# Tuning a minibinder against gluconokinase

The target is gluconokinase from Thalassospira: MNNAAKFVIIMGVSGSGKTEVARRLALATQGAWLDADDHHPAENVEHMRRGLPLNDEMRWPWLEALCQAALKIRNDSTCAHNTASTSGEVAPIFIACSALKRRYRDFLRAGLGPDAAFIFLEGPRELILNRMNNRTDHFMPSALLDSQLGDLEPLAPDEGSVTVSIDAPLDDIVKQVADLLTIRNHNQYRTDPSASGRNGKPTSKGG

The starting binder has 80 residues: MSSFYLSAAEREEMSRVYDLLEYVHEPGFDVREVYEFAKAVLRRLREAGADPNSYHYRILEAAIERLEELLREREREASQ

Here is the predicted structure of the unmutated complex.
């Protein structure tokens, strides 16, 4: 992970906190954030009307729409440098997306370019389940969580991703991610042997 | 496309519907319960004044139609 990354994907299962972490990071860096669930294309609506299952055929246009939305924000931000003190540095765009399988992560990486970095929010099953149960309007959280954990493909060493534990207060998680971005740009890094250089790398999980 | 606002709670409920649809055919998921949950979410969006032509609203309607079809199929199979 390095501060030169223009896109940072916050990934994890339901209940891991990816949306709130992405929002908080965008606030802390005066940057932008996206939620993948806001970018399903209209064609997916037509597929559902015809009774087609949600599958990879529907996911590819969705992930493409997400990539295009992020690229548009980046392009617009480059034209309007009204928040940065130096014109050469622009805050990353943070993207909340479950990205549970390696093929989804590879698709995002191809669409967003080599500057895309992945941060996996990881926690023990029971921690996540307890957090889900403490929210209002929970429905079938154990079954859903187990299905998503079954789909999760571990991040491979060649993906260059960073794993961050969610067994901490939200403020500490946000600070850890922010520090990782800053520490890599500053100098020699000491704590992340899976990251080498200024470009981020993720790992994968199967479903 | 008109601007579409979801509160934080509505966003969480819609995300849950999307996730449930992915797994509704697996053991441990009751199609009728998923269907009733999706309908409750739609009712709450209507009560909040959501635009029926908005993005998430249209997807939710399509999901409910699909879940209804799955329920009819299971009723036909159970009667054989």
């Amino acid at each position: 992970m390095n501060n030169a990354a223009k896109f940072v994907i916050i990934m994890g299962v339901s209940g891991s906190g990816k949306t709130e972490v992405a929002r908080r990071l965008a606030l802390a860096t005066q940057g932008a954030w996206l939620d993948a669930d806001d970018h399903h294309p209209a064609e997916n609506v037509e597929h559902m009307r015809r009774g087609l299952p949600l599958n990879d055929e529907m996911r590819w246009p969705w992930l493409e729409a997400l990539c295009q939305a992020a690229l548009k924000i980046r392009n617009d931000s480059t034209c309007a440098h009204n928040t940065a003190s130096t014109s050469g540095e622009v805050a990353p765009i943070f993207i909340a997306c479950s990205a549970l399988k390696r093929r989804y992560r590879d698709f995002l990486r191809a669409g967003l370019g080599p500057d895309a970095a992945f941060i996996f929010l990881e926690g023990p099953r029971e921690l996540i389940l307890n957090r889900m149960n403490n929210r209002t309007d929970h429905f079938m959280p154990s079954a859903l969580l187990d299905s998503q954990l079954g789909d999760l493909e571990p991040l491979a060493p060649d993906e260059g991703s960073v794993t961050v534990s969610i067994d901490a207060p939200l403020d500490d998680i946000v600070k850890q991610v922010a520090d990782l971005l800053t520490i890599r740009n500053h100098n020699q890094y000491r704590t992340d042997p899976s990251a080498s250089g200024r470009n981020g790398k993720p790992t994968s999980k199967g479903g | 496309m008109s601007s579409f606002y979801l509160s934080a709670a509505e966003r969480e409920e819609m995300s849950r519907v999307y996730d449930l649809l992915e797994y509704v055919h697996e053991p441990g998921f009751d199609v009728r319960e998923v269907y009733e949950f999706a309908k409750a979410v739609l009712r709450r969006l209507r009560e909040a004044g959501a635009d029926p032509n908005s993005y998430h609203y249209r997807i939710l309607e399509a999901a409910i139609e699909r879940l209804e079809e799955l329920l009819r199929e299971r009723e036909r199979e159970a009667s054989q």

The site on the target includes a glycine-rich stretch from S14 to T19, an acidic patch at D35, D37 and D38, a helix bearing V45 and M48, and a partly hydrophobic surface from M132 to D151. All structures and outcomes here are computed rather than measured. Each round is compared with the reference, the best design so far, and its changes are carried forward only where stated.

## Round 1: R16→A

Binder R16, in helix 1, lies against target L144. The model suggests that R16→A leaves affinity higher than before, and the variant becomes the reference. A16 touches target M140, while binder helix 2 gains contacts with target H138 and P141. Removing a long, charged side chain probably lets these surfaces settle together.

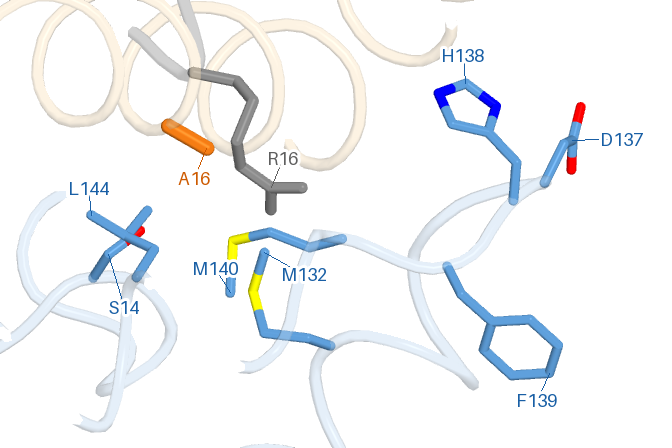
R16→A, with the old side chain gray, the new one orange, and target residues including M140 and L144 blue. Only one of the repeated predictions is pictured each time, with dashes for its possible hydrogen bonds; only those that persist from model to model count as bonds in the text.

## Round 2: E22→D/R58→K

Binder E22 forms a salt bridge with target R59 but lies near target D151; binder R58, in helix 3, faces the like-charged target R49. Applied to the reference, the pair is predicted to be binding-neutral. D22 keeps the bridge and K58 rests against R49. Both like-charge encounters disappear without evident benefit.

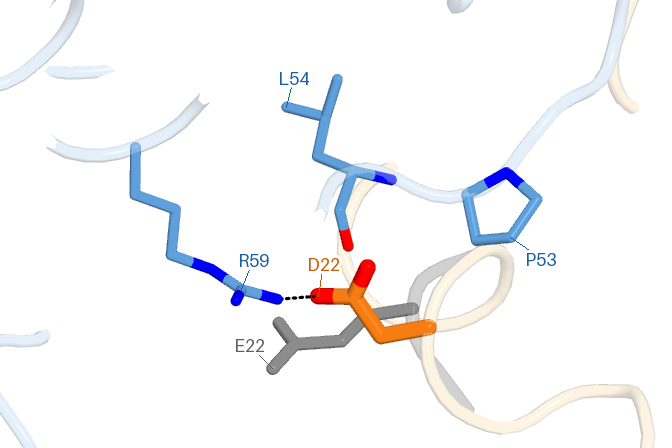
E22→D beside target P53, L54 and R59.

## Round 3: R11→L/A40→L

Binder R11 touches target W33 and pairs with D35 and D38; binder A40, in helix 2, meets target H138. Where both become leucine, predicted affinity slips. The model cannot place the binder reliably. Losing the salt bridges is a plausible cause, though added bulk at position 40 may contribute.

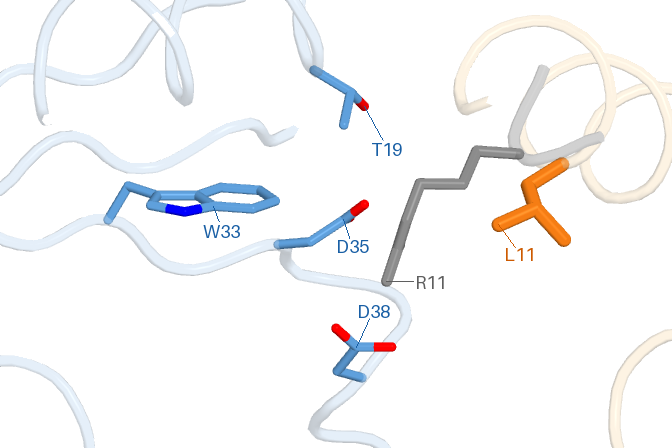
R11→L with target T19, W33, D35 and D38.

## Round 4: Y23→H

Binder Y23 lies across target L144, S147, Q148 and D151, hydrogen bonding to D151. Here histidine is examined, and modelled binding is diminished. H23 hydrogen bonds to target S147 but gives up the broad packing, suggesting that its smaller ring covers this surface poorly.

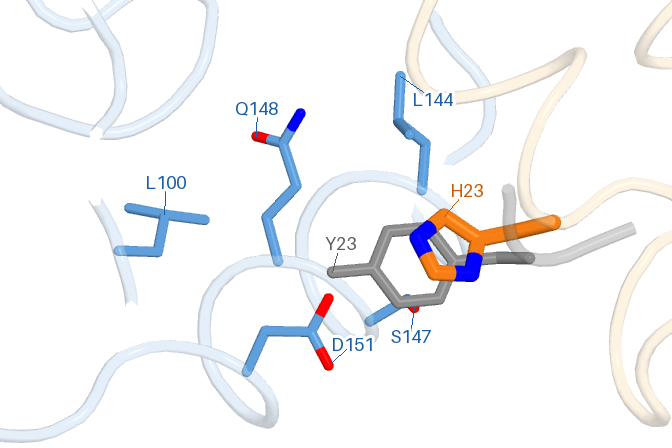
Y23→H with target L144, S147, Q148 and D151.

## Round 5: D19→Q/A40→H

Binder D19 touches target L144 and hydrogen bonds to Q148, while binder A40 meets target H138. With both changed, predicted binding persists at the reference level. The packing partners remain, the hydrogen bond goes, and binder H25 reaches target P53. Gain and loss may cancel.

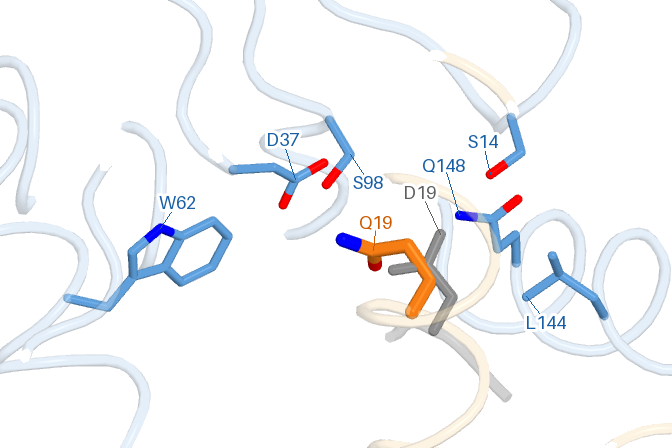
D19→Q near target S14, L144 and Q148.

## Round 6: L20→I

Binder L20 nestles against target P141 and L144. The modelled interaction of the isoleucine variant loses strength against the reference. I20 retains only L144, and neighbouring binder D19 loses its own contact with that residue. Branching closer to the backbone seems to fit this patch less well.

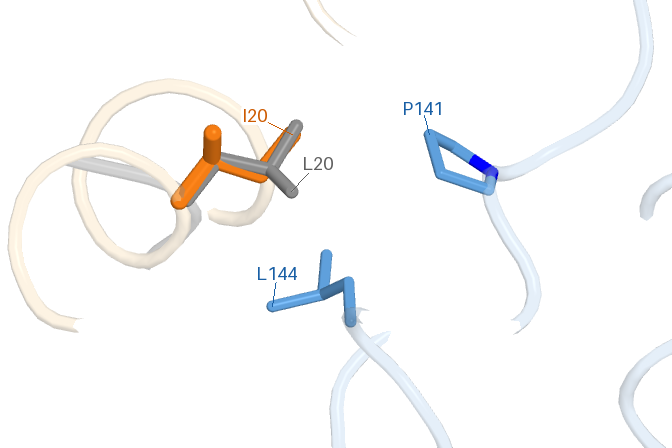
L20→I beside target P141 and L144.

## Round 7: L21→E/Y23→F

Binder L21 has no consistent partner, whereas Y23 spans the target helix from L144 to D151. The model suggests that the pair leaves affinity far lower than before. No dependable bound arrangement emerges. Phenylalanine lacks the hydroxyl that bonds to target D151, and glutamate adds charge near an acidic site; either could be responsible.

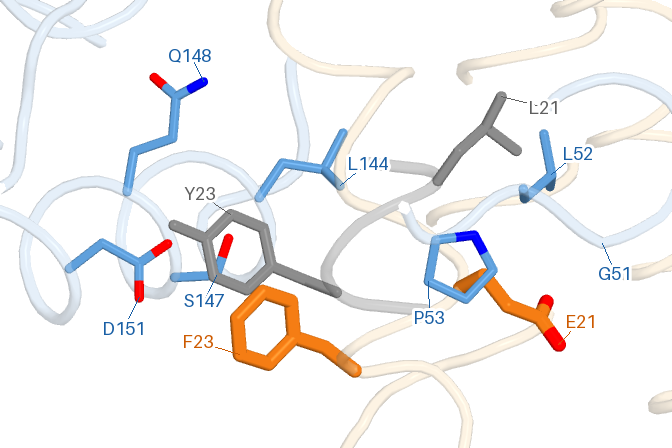
L21→E/Y23→F with target G51, P53, L144 and D151.

## Round 8: E12→N

Binder E12, in helix 1, rests against target M132. Applied to the reference, E12→N strongly disfavors predicted binding, and the binder's placement becomes uncertain. The M132 contact hardly explains so large a loss. Glutamate's charge and reach may suit the target's nearby glycine-rich stretch, a kind of motif that commonly holds phosphate.

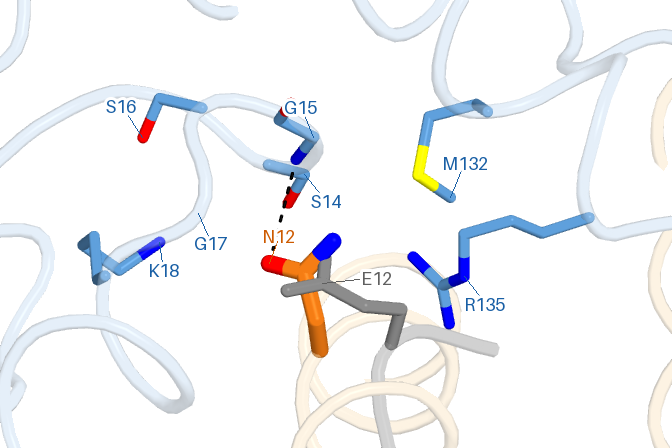
E12→N with target S14 to K18, M132 and R135.

## Round 9: L21→W/F29→M

Binder L21 lacks a regular contact, and F29, in the loop after helix 1, covers target A143, L144 and S147. Where both changes are made, computed affinity slips. W21 reaches target M48 and P53, but M29 keeps only A143, and binder L20 loses target P141. The lost packing may outweigh the new.

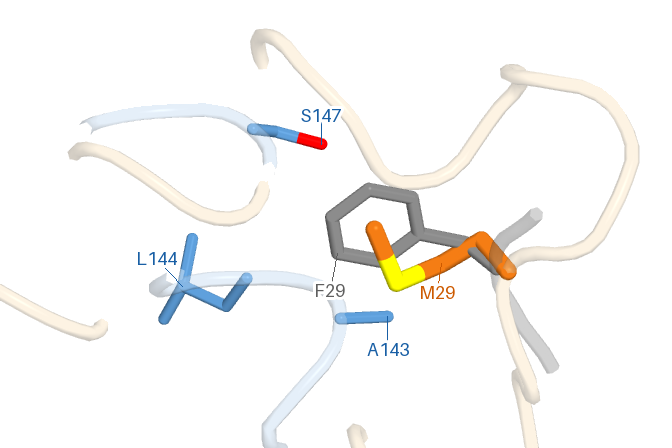
F29→M with target A143, L144 and S147.

## Round 10: A62→G/I64→V

In binder helix 3, A62 touches target R49 and I64 makes no lasting target contact. Here both are shortened. Predicted binding is enhanced, and this variant becomes the reference. G62 only grazes target R49 and G51, but binder L21, H56 and I59 gain contacts with target G51, D37 and M48, respectively. Less bulk may allow a closer approach, though neither change can be credited alone.

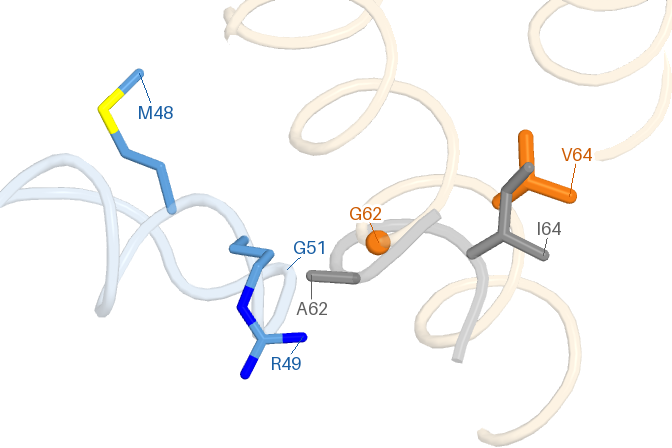
A62→G/I64→V with target M48, R49 and G51.

## Round 11: E13→L

Binder E13 lies against target M132. With leucine in its place, expected binding is unchanged. L13 meets target R135 and T136 instead, apparently trading one contact surface for another of similar worth.

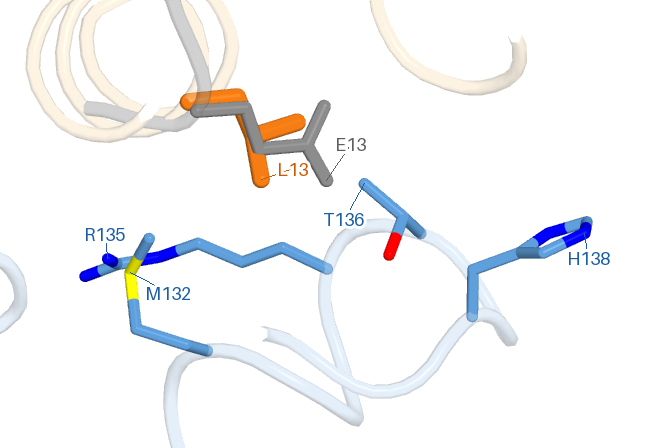
E13→L near target M132, R135 and T136.

## Round 12: A8→I/R44→E

Binder A8 touches target T19 and E20, and binder R44 touches target T136. The variant's modelled interaction keeps the strength of the reference. I8 extends to target R23 and W33, and E44 shifts to target H138. Binder E12, however, loses contacts with target G17 and K18, perhaps offsetting the extra packing.

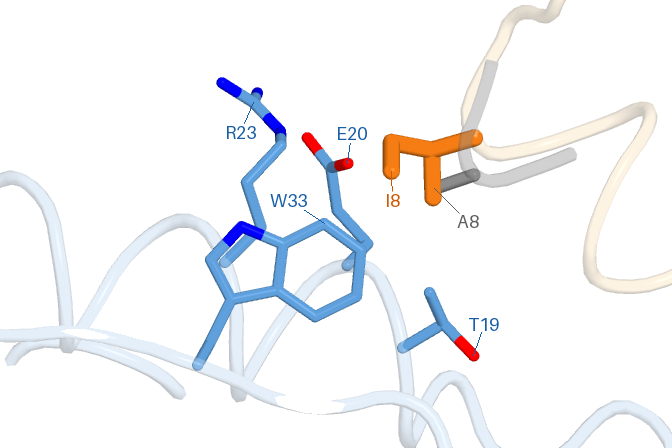
A8→I with target T19, E20, R23 and W33.

## Round 13: A9→P/I59→V

Binder A9 meets target R135, while binder I59 sits on target V45 and M48. The model suggests that these changes lower affinity. P9 keeps its partner, but V59 loses V45, and binder Y55 loses its hydrogen bond to the target H40 backbone. Valine may be too short, and proline may also strain helix 1.

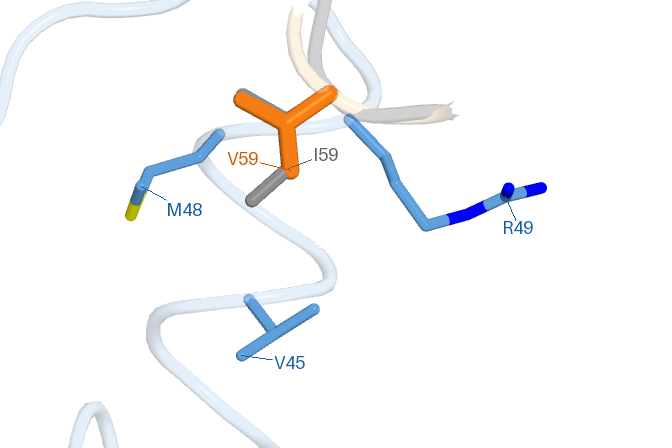
I59→V with target V45, M48 and R49.

## Round 14: E12→L/Y18→M

Binder E12 now hydrogen bonds to the backbone of target G15 and K18 and touches G17; binder Y18 contacts target M48. Applied to the reference, the pair heavily disfavors computed binding. M18 keeps its partner, while L12 turns to target R135. Leucine's side chain cannot accept hydrogen bonds, a likely cause that agrees with round 8, although M18 may contribute.

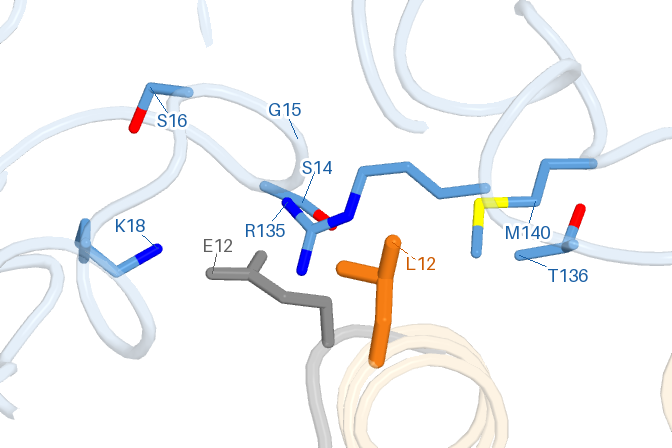
E12→L with target G15, K18 and R135.

## Round 15: Y18→M/I59→V

Binder Y18 and I59 share target M48, and I59 also reaches V45. Where both are replaced, predicted affinity slips. Both still touch M48, but V59 exchanges target V45 for R49, and binder Y55 again loses its bond to target H40. The echo of round 13 implicates valine without isolating it.

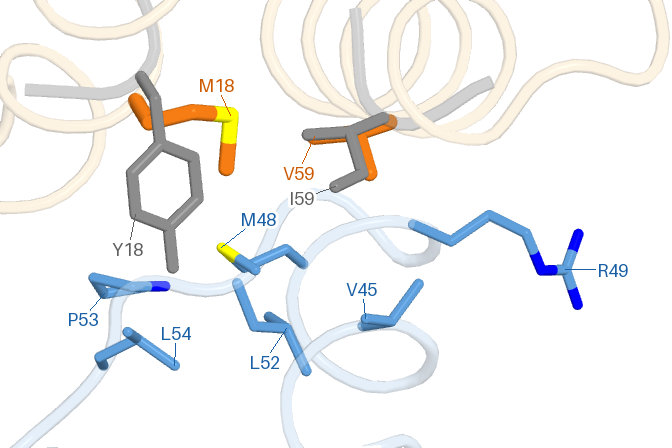
Y18→M/I59→V with target V45, M48, R49 and P53.

## Round 16: F4→S/E13→A

Binder F4, in the opening loop, has no stable partner, and E13 touches target M132. Here smaller residues are examined at both. Modelled binding is enhanced, and the variant becomes the reference. S4 remains unengaged and A13 keeps M132, while binder E10 gains target T136 and H138, and binder V41 also meets H138. The benefit seems indirect and cannot be assigned to either change.

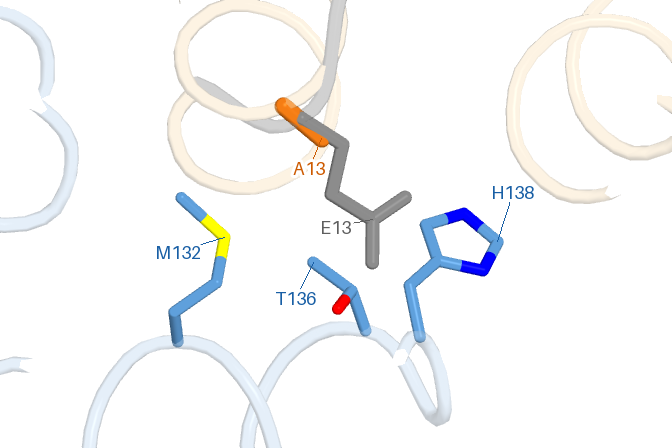
E13→A with target M132, T136 and H138.

## Round 17: E10→L

Binder E10 lies against target T136 and H138, hydrogen bonding to the latter. With leucine there, predicted binding persists unchanged. L10 has no regular target contact, suggesting that the glutamate's interactions are dispensable.

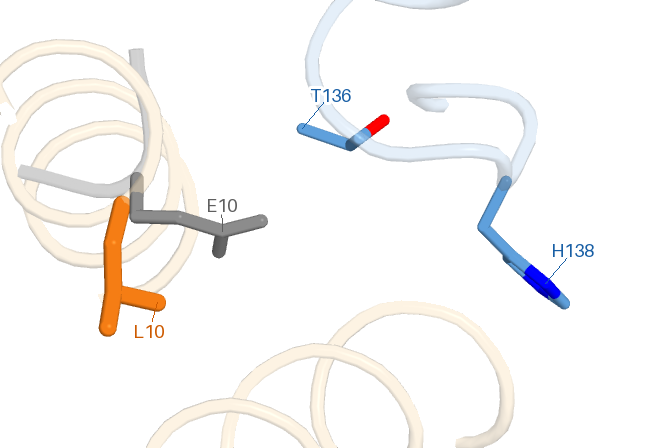
E10→L beside target T136 and H138.

## The resulting design

The best design carries F4→S/E13→A/R16→A/A62→G/I64→V: MSSSYLSAAEREAMSAVYDLLEYVHEPGFDVREVYEFAKAVLRRLREAGADPNSYHYRILEGAVERLEELLREREREASQ

It is predicted to bind far better than the starting design, and its interface is modelled with confidence.

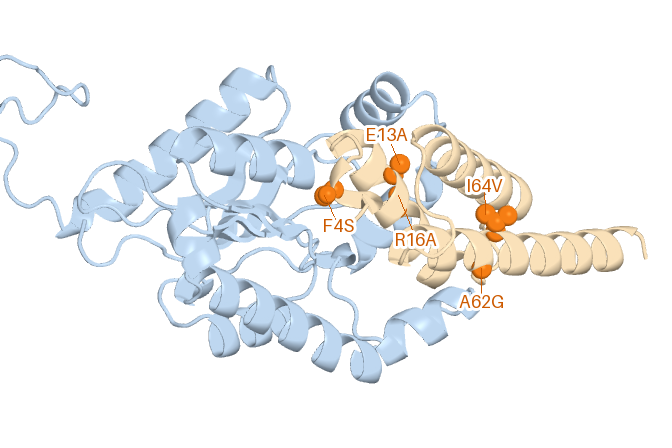
The final complex, with the target pale blue, the binder pale orange, and side chains that differ from the start as orange spheres.

## What this target wants from a binder

The predictions favor polar anchors along binder helix 1. Glutamate at position 12 accepts hydrogen bonds from the target's glycine-rich backbone, and both variants lacking it fare far worse. Tyrosine at 23 combines broad packing with a bond to target D151. Arginine at 11 complements target D35 and D38, though its evidence comes from a paired change.

Around these, the predictions favor well-fitted hydrophobic side chains: leucine at 20 against target P141 and L144 and, less certainly, phenylalanine at 29 on target A143 and L144 and isoleucine at 59 on target V45 and M48. Alanine suits position 16 better than arginine, and small residues at 13 and 62 belong to favorable pairs.

Every predicted gain comes with smaller side chains, but the model argues against trimming the anchors or the hydrophobic contacts around them. Nor does it reward added contact for its own sake, as the variants with larger residues at binder positions 8 and 21 suggest.